The target is an ArsR family transcriptional regulator from an unclassified Methylobacterium.

Target sequence: MHKLAPSSLSRLRTLAATGPRFYQISVYMRRLETLGLVVGTGRARPAEDSAEYEITASGRQELIERYGAS

Starting antibody Fv, numbered sequentially along each chain: VH: EVQLQQSGPGLVKPSQTLSLTCAISGDSVSSSSSRWNWIRQSPSRGLEWLGRTGYSSKWRNDYAVSVKSRITINPDTSKNQFSLQLNSVTPEDTAVYYCARLGYIDRGDIVYIRLDVWGQGTMVTVSS VL: QAVVTQPASVSGSPGQSITISCTGTSSYNIGDQAISWYQQHPGKAPKLIIYENSKRPSGISYRFSGSKSGNTASLTISGLQAEDEANYYCSSVGLFVSFGGGTKVTVL

Structure prediction before any mutation:
């Protein structure tokens, strides 16, 4: 498991539940992207300084390791 | 106003497939701001999320680990419905089954998600 | 599966306030999660009463309030009434959806 700020982890959980969505480019999203847990889809809203992200297989695995207890 | 109406048989024999349908009114099964879930409830396990389907540029399904090998959730855009199939059932699958909408409230950088609309429930008994 | 713990039952007299806890386990922290609460009367589907730890959907009485501190979320019902007698469940949403075991509220 990676060390993630609560705001990064919240965004990762949201993306897992919702699918792709736009977020403002931020240290939280950069951290997730650097770790390979999310990836940009290629769509952007430059006026809002935002990009569309989606969760990766590694991002899903991170959530399974944290919250996948049965 | 969004409403979910469930249908399907209430009695299933062991080893058979449990099949239920949830009809949606007031929203679309392909809405990019909604996800469509199945949940069940039994005295021994309480409320148990089974999985969901949803569309955002593509269809994506997510399933609970405990049932992943036996479950399929299918959207049907022409009928505005989504279904549950649970294979190889045993008496431990006896429960009230609910469909539910995971709805979004988008506040820009923050999105609130919650199961805000539920179907009426279907009691399914698995018995020989 | 039950990654959050609720008391099995809580009781109170009409007009009093009661609080239901929802605590993550030692290995499952809910401090960074958004918690929802559901009310369920016998024979009925669950009804959303609190989302995002403390927010009420339209139509939900102000007597219901939610909070979260550390690894514990709380639902408070003030001015307890007979119709509040029901089961109450906490829940979190992410890749998976988790529910607590439920708390039966009895109005004495």
């Amino acid at each position: 498991m990676h060390k993630l700020a609560p705001s990064s982890l919240s965004r990762l959980r949201t993306l897992a539940a919702t699918g792709p969505r736009f977020y403002q480019i931020s240290v939280y999203m950069r951290r997730l992207e650097t770790l390979g847990l999310v990836v940009g889809t290629g769509r952007a809203r430059p006026a809002e300084d935002s990009a569309e992200y989606e969760i990766t297989a590694s991002g899903r695995q991170e959530l399974i390791e944290r919250y996948g207890a049965s | 106003e969004v409403q979910l109406q469930q249908s399907g048989p209430g009695l299933v024999k062991p080893s058979q497939t449990l099949s239920l349908t949830c009809a949606i009114s007031g929203d679309s099964v392909s809405s990019s701001s909604s996800r469509w879930n199945w949940i069940r409830q039994s005295p021994s396990r309480g409320l148990e999320w089974l999985g969901r389907t949803g569309y955002s540029s593509k269809w994506r399904n997510d399933y609970a680990v405990s049932v992943k090998s036996r479950i399929t959730i299918n959207p049907d855009t022409s009928k505005n419905q989504f279904s549950l199939q649970l294979n190889s059932v045993t008496p431990e699958d006896t429960a009230v089954y609910y469909c539910a909408r995971l709805g979004y409230i988008d506040r820009g950088d923050i999105v609130y998600i919650r199961l805000d609309v539920w179907g009426q429930g279907t009691m399914v008994t698995v018995s020989s | 599966q039950a990654v959050v713990t609720q008391p099995a039952s809580v009781s109170g007299s009409p007009g009093q306030s009661i609080t239901i806890s929802c605590t993550g386990t030692s290995s499952y922290n809910i401090g960074d999660q958004a918690i929802s609460w559901y009310q369920q009367h016998p024979g009925k589907a669950p009804k959303l009463i609190i989302y995002e730890n403390s927010k009420r959907p339209s139509g939900i009485s102000y007597r219901f309030s939610g909070s979260k501190s550390g690894n514990t979320a709380s639902l408070t019902i003030s001015g307890l009434q007979a119709e509040d007698e029901a089961n109450y469940y906490c829940s979190s949403v992410g890749l998976f959806v988790s529910f607590g075991g439920g708390t039966k509220v009895t109005v004495l």

All structures and binding effects here are computational predictions, with no experimental measurements behind them.

## Candidate 1

VH Arg35 to His and VL Gly94 to Ile together are predicted to impair binding severely. In the starting design, our first template, VH Arg35 lies against target Thr18 and hydrogen-bonds to its backbone, while VL Gly94 grazes target Arg13 and Ala17. Histidine may fall short, or isoleucine may crowd the site, but the candidate has no reliable pose to tell us which.

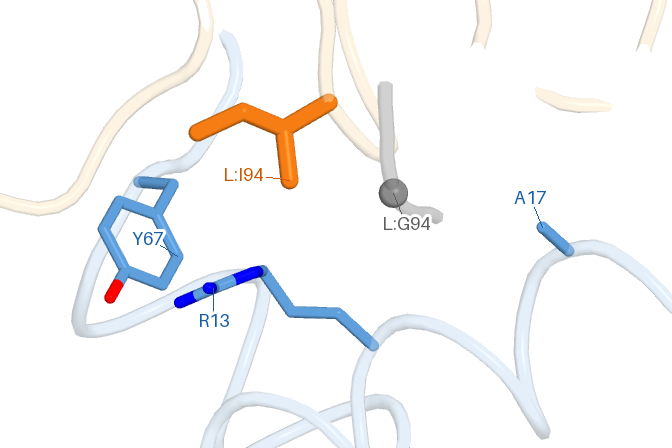
VL Gly94 to Ile near target Arg13, Ala17 and Tyr67, with the old residue gray, the new one orange and the target's residues blue. Dashes in these pictures mark polar contacts in a single prediction; only those that persist from model to model count as bonds in the text.

## Candidate 2

With VH Gly108 to Trp and VH Asp109 to Leu, predicted affinity falls. Leucine cannot keep the salt bridge from VH Asp109 to target Arg11, and tryptophan adds bulk where glycine skims target Arg21 and Phe22. Either could be responsible, since the binding geometry is uncertain.

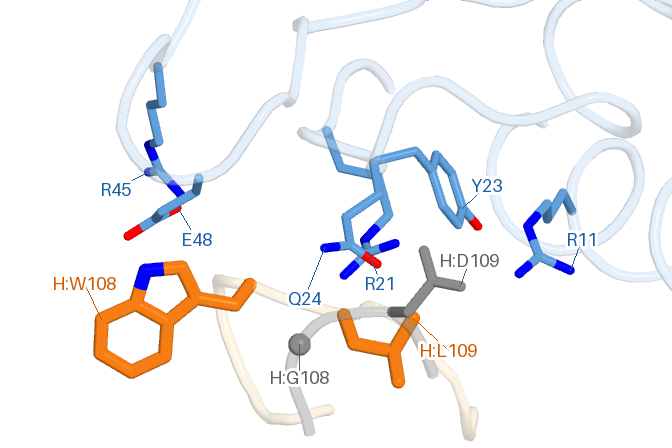
VH Gly108 to Trp and Asp109 to Leu, laid onto the template's pose near target Arg11 and Arg21.

## Candidate 3

Combining VH Tyr104 to Leu with VL Leu95 to Glu is computed to be unfavorable. VH Tyr104 rests on target Thr18 and hydrogen-bonds to its backbone; VL Leu95 nestles against target Ala16, Leu63 and Ile64. Burying a charge in that nonpolar patch is plausibly costly, though the swaps are not separated and no dependable pose emerges.

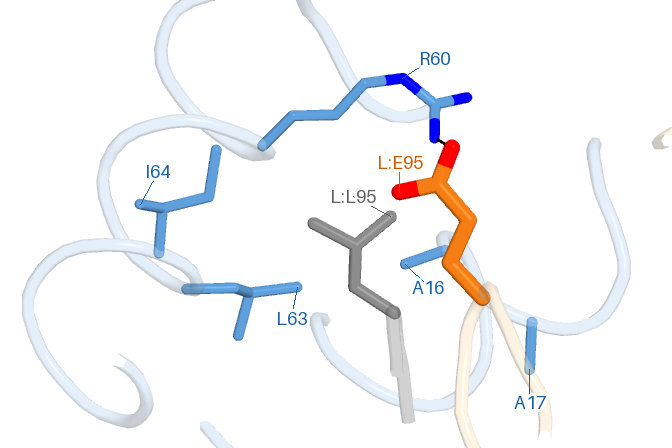
VL Leu95 to Glu near target Ala16, Leu63 and Ile64.

## Candidate 4

VH Ile113 to Val leaves predicted affinity about the same. Isoleucine brushes target Ala17 and Thr18, and the smaller valine brushes only Thr18. The salt bridge between VL Asp32 and target Arg13 also disappears, at no evident net cost. The template is unchanged.

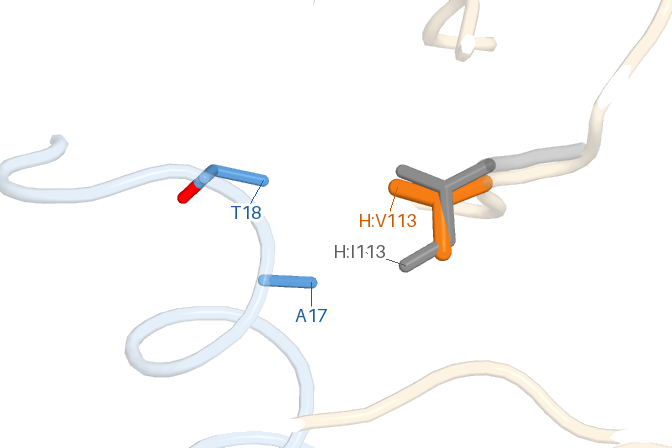
VH Ile113 to Val beside target Ala17 and Thr18.

## Candidate 5

Predicted affinity is much lower with VH Arg52 to Gly and VL Val93 to Leu. VH Arg52 hydrogen-bonds to the backbone of target Ala16 and leans on Ala17, whereas VL Val93 only grazes target Arg13 and Ala17. Losing the whole arginine side chain is the likelier cause, although the pair cannot be untangled and the complex is not modelled reliably.

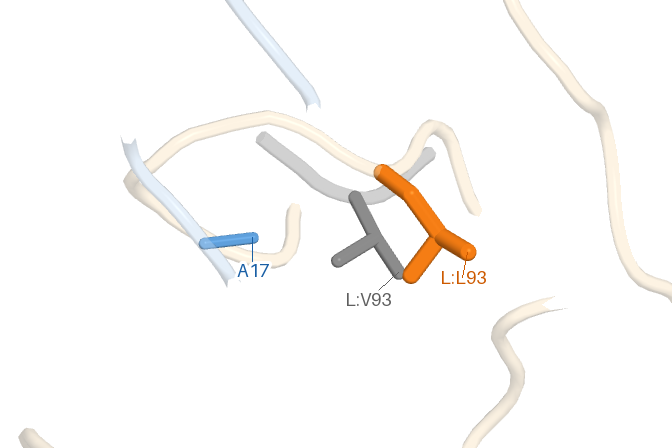
VL Val93 to Leu, laid onto the template's pose near target Ala17.

## Candidate 6

VH Ser56 to Leu, paired with VH Leu102 to Ile, is predicted to destabilize the complex greatly. Both original residues make only glancing contact, the serine with target Thr18 and Pro20 and the leucine with target Ala17. With no trustworthy new pose, these contacts do not explain so large a loss.

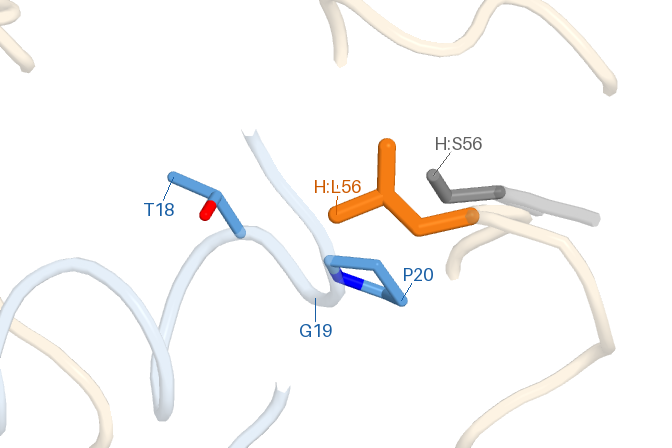
VH Ser56 to Leu, laid onto the template's pose near target Thr18, Gly19 and Pro20.

## Candidate 7

VL Tyr28 to Ala lowers predicted affinity. The tyrosine lies against target Tyr67, and a methyl group cannot cover the same surface as a ring. The new pose is uncertain, but this lone swap suggests that the contact matters.

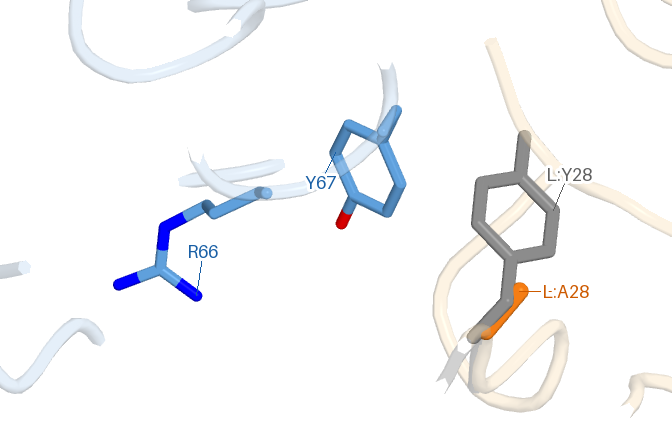
VL Tyr28 to Ala near target Arg66 and Tyr67.

## Candidate 8

Together, VH Ser56 to Met and VL Asp32 to Trp are computed to be highly unfavorable. VL Asp32 contacts target Leu9 and holds Arg13 through a salt bridge and a backbone hydrogen bond. Tryptophan removes the charge, and both swaps add bulk. Crowding is possible at either site, but no clear pose is found.

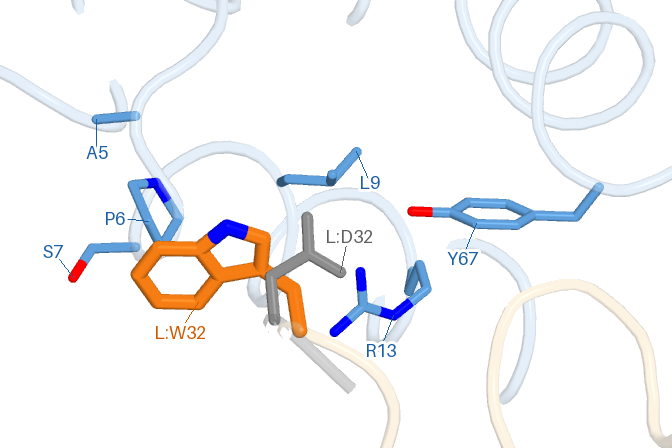
VL Asp32 to Trp, laid onto the template's pose near target Leu9, Arg13 and Tyr67.

## Candidate 9

On its own, VH Ser56 to Val is predicted to impair binding. Valine puts a branched, nonpolar group where serine skims target Thr18 and Pro20. The candidate cannot be placed with confidence, but the result suggests that serine's small size or its hydroxyl suits this spot.

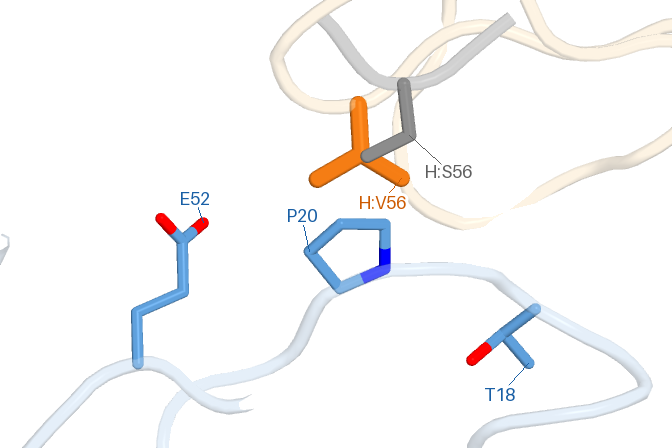
VH Ser56 to Val near target Thr18, Pro20 and Glu52.

## Candidate 10

Predicted affinity falls sharply with VL Phe96 to Arg. The phenylalanine sits against target Ile64 and Gly68. A flexible, charged side chain is probably a poor substitute for a hydrophobic ring on this uncharged surface, though where the arginine would sit is unresolved.

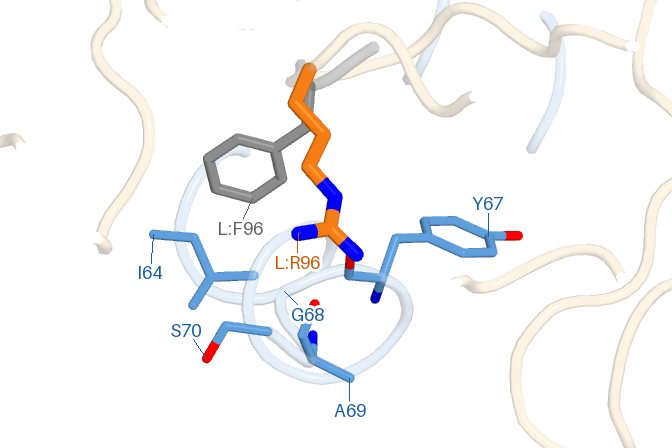
VL Phe96 to Arg, laid onto the template's pose near target Ile64, Gly68 and Ser70.

## Candidate 11

With VH Ile113 to Leu, predicted affinity rises. Where isoleucine only brushed target Ala17 and Thr18, leucine settles against Thr18, and VL Phe96 gains contact with target Ser70. Leucine branches farther from the backbone than isoleucine or valine, which may give it a better fit. This candidate becomes the template.

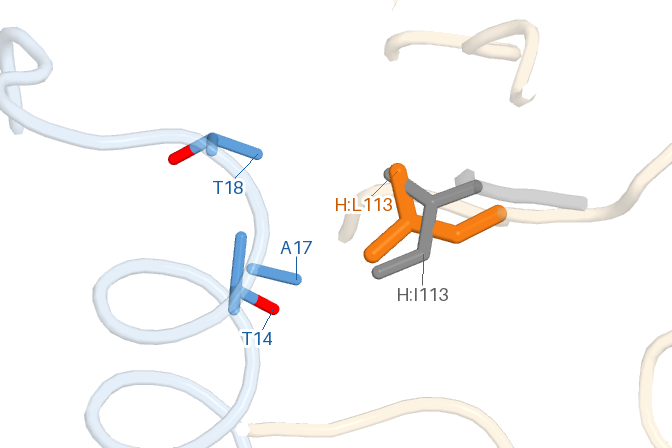
VH Ile113 to Leu beside target Thr14, Ala17 and Thr18.

## Candidate 12

VH Ser57 to Thr with VH Tyr104 to Ile makes little difference to predicted affinity. The threonine keeps serine's faint contacts with target Pro20 and Arg43 but not Glu52. The isoleucine meets target Thr18 more lightly than tyrosine did, and VL Phe96 loses target Ser70. An aromatic ring at VH 104 therefore seems dispensable, at least in this pairing. The template stays.

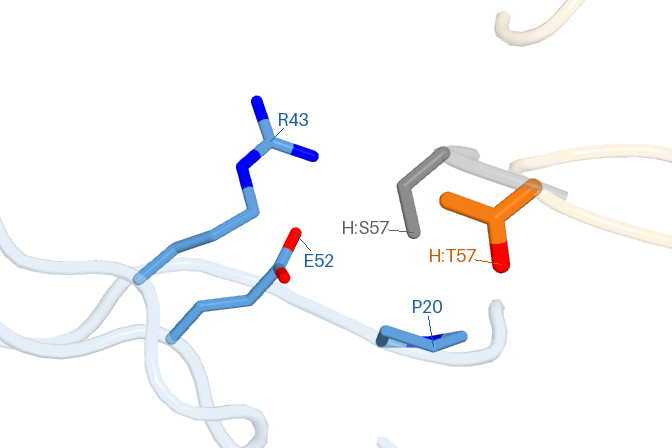
VH Ser57 to Thr near target Pro20, Arg43 and Glu52.

## Candidate 13

VH Asp106 to Ile is predicted to destabilize the complex substantially. The aspartate forms a salt bridge with target Arg21, which isoleucine cannot do. No reliable pose results, but with only one swap involved, the lost charge pair is a likely explanation.

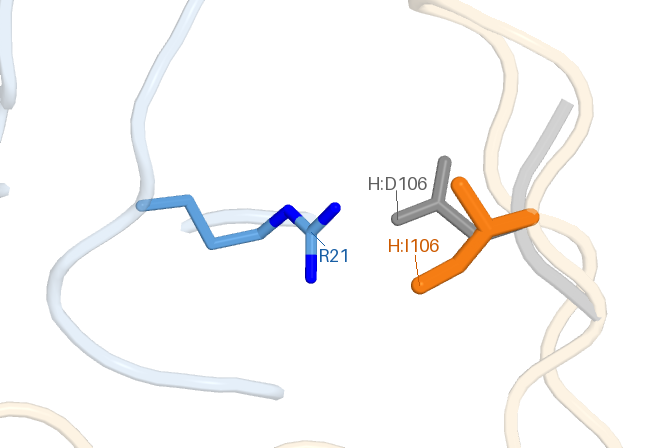
VH Asp106 to Ile beside target Arg21.

## Candidate 14

Predicted affinity is much higher with VH Gly108 to Ser and VL Ser27 to Arg. The template's glycine has a backbone hydrogen bond to target Arg21, which the serine merely grazes, and VL 27 only skims target Arg66 before and after. The gains appear elsewhere: VL Tyr28 adds contacts with target Arg66 and Gly68, and VL Asp32 with target Tyr67. The first VL binding loop may be seated better, but neither swap can take sole credit. Both enter the template.

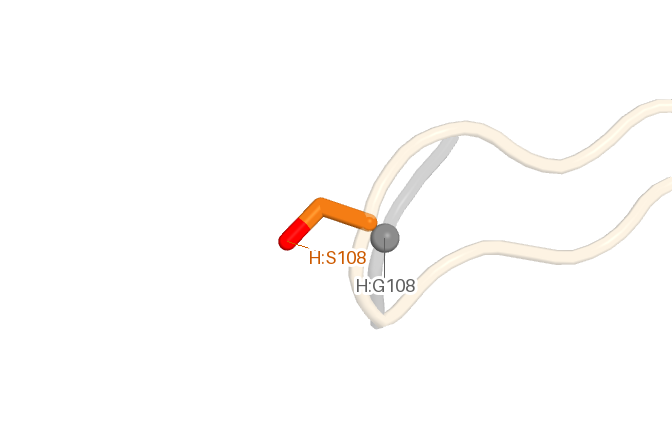
VH Gly108 to Ser, with no target residue close enough to be drawn.

## Candidate 15

The pair VH Ser56 to Asn and VH Leu113 to Phe is predicted to impair binding badly. In the current template, VH Ser56 touches target Pro20 and hydrogen-bonds to its backbone, while VH Leu113 rests on target Thr18. Either larger residue might disturb a close fit, though the new arrangement is uncertain.

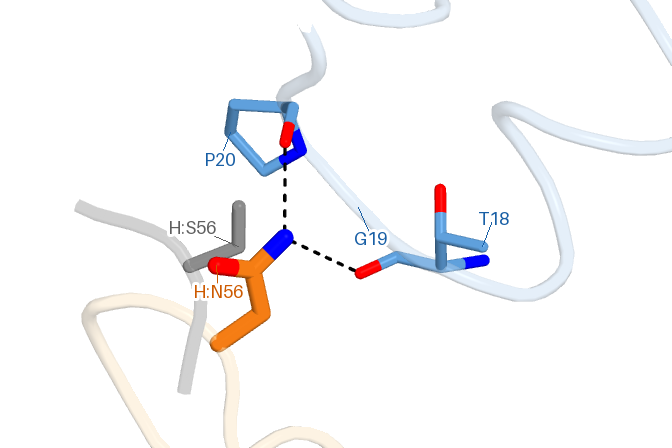
VH Ser56 to Asn near target Thr18, Gly19 and Pro20.

## Candidate 16

VH Ser56 to Gly plus VL Gly94 to Asn brings a large fall in predicted affinity. The new glycine has no lasting target contact, so the hydrogen bond to target Pro20 is gone. VH Lys58 loses both target Pro20 and its salt bridge to Glu54, and VH Leu113 loses target Thr18. VL Asn94 does meet target Arg13 and Tyr67 more fully than glycine did, showing that a new local contact can accompany a net loss.

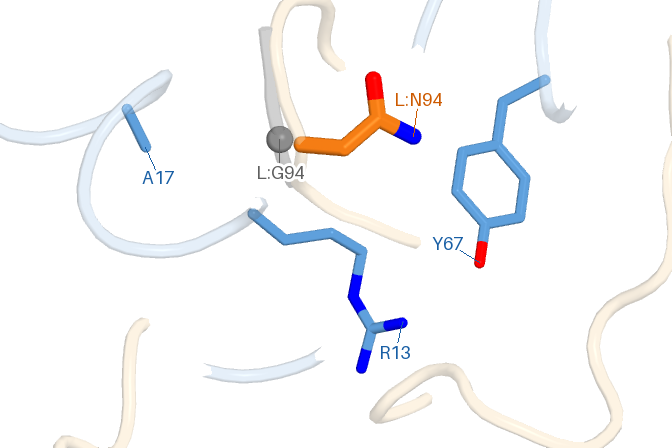
VL Gly94 to Asn near target Arg13, Ala17 and Tyr67.

## Candidate 17

With VH Tyr104 to Leu and VH Leu113 to Pro, predicted affinity is far lower. Both original residues press against target Thr18. Since isoleucine was tolerated at VH 104, proline distorting the loop is a reasonable suspect. However, VH Leu104 was also in an earlier unfavorable pair, and no dependable pose settles the matter.

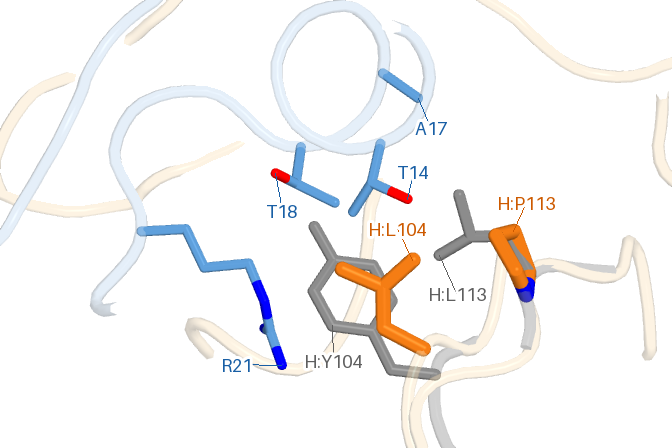
VH Tyr104 to Leu and Leu113 to Pro, laid onto the template's pose near target Thr14, Ala17, Thr18 and Arg21.

## Candidate 18

VH Arg60 to Thr with VL Ala34 to Pro is predicted to improve binding. The arginine sits near the target's own Arg60, so the neutral threonine, which brushes target Gly19 and Pro20, may relieve repulsion. The proline grazes target Arg13, where alanine had no stable contact.

Elsewhere, VH Ser57 gains a hydrogen bond to target Glu52, VL Leu95 gains contact with target Leu63, and VH Arg35 shifts its hydrogen bond from the backbone of target Thr18 to that of Ala17. VL Asp32 loses its salt bridge to target Arg13. The two swaps share the outcome, and both are carried forward.

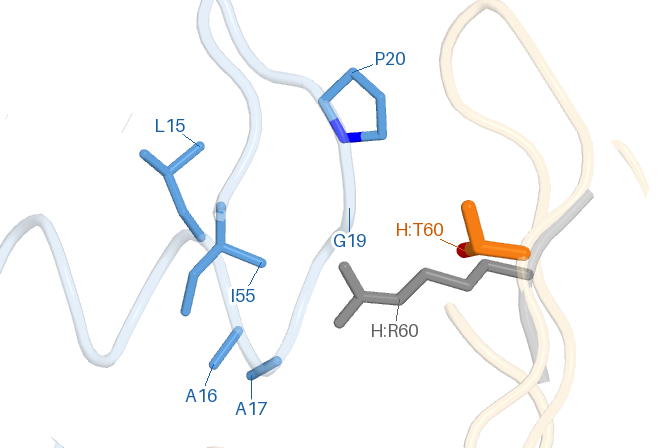
VH Arg60 to Thr near target Ala16, Gly19 and Pro20.

## The resulting design

Candidate 18 is the best overall, with a confidently modelled interface and much higher predicted affinity than the start. It carries VH Arg60 to Thr, Gly108 to Ser and Ile113 to Leu, with VL Ser27 to Arg and Ala34 to Pro.

Final sequence: VH: EVQLQQSGPGLVKPSQTLSLTCAISGDSVSSSSSRWNWIRQSPSRGLEWLGRTGYSSKWTNDYAVSVKSRITINPDTSKNQFSLQLNSVTPEDTAVYYCARLGYIDRSDIVYLRLDVWGQGTMVTVSS VL: QAVVTQPASVSGSPGQSITISCTGTSRYNIGDQPISWYQQHPGKAPKLIIYENSKRPSGISYRFSGSKSGNTASLTISGLQAEDEANYYCSSVGLFVSFGGGTKVTVL

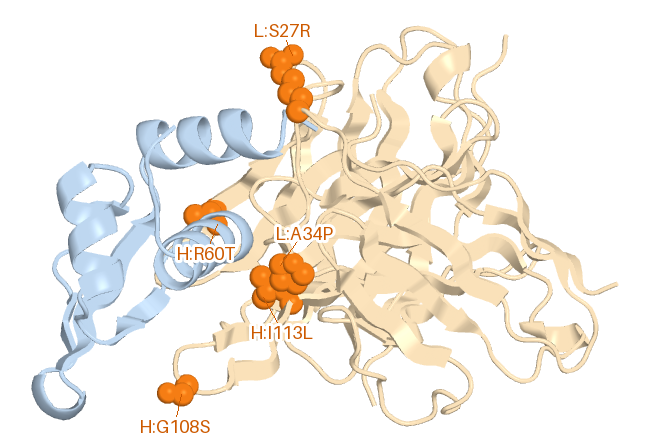
The final complex, with the target pale blue, the binder pale orange and the side chains that differ from the start as orange spheres.

## What this target wants

Around target Ala16 to Pro20, the predictions favor hydrogen bonds to the backbone from VH Arg35, Arg52 and Ser56, with a leucine at VH 113 fitted against Thr18. They favor acidic residues at VH 106 and 109, facing target Arg21 and Arg11, with the clearer evidence at 106. Target Glu52 and Glu54 are met by VH Ser57 and Lys58.

From target Leu63 to Ser70, the predictions favor hydrophobic and aromatic partners: VL Leu95, Phe96 and Tyr28. VL Asp32 also contacts target Tyr67, but its salt bridge to Arg13 appears optional.

The predictions argue against charges at VL 95 or 96, trimming VL Tyr28, removing the charge of VH Asp106 and replacing VH Ser56. More tentatively, because the swaps came in pairs, they disfavor replacing VL Gly94, putting phenylalanine or proline at VH 113, and placing a positive charge near target Arg60.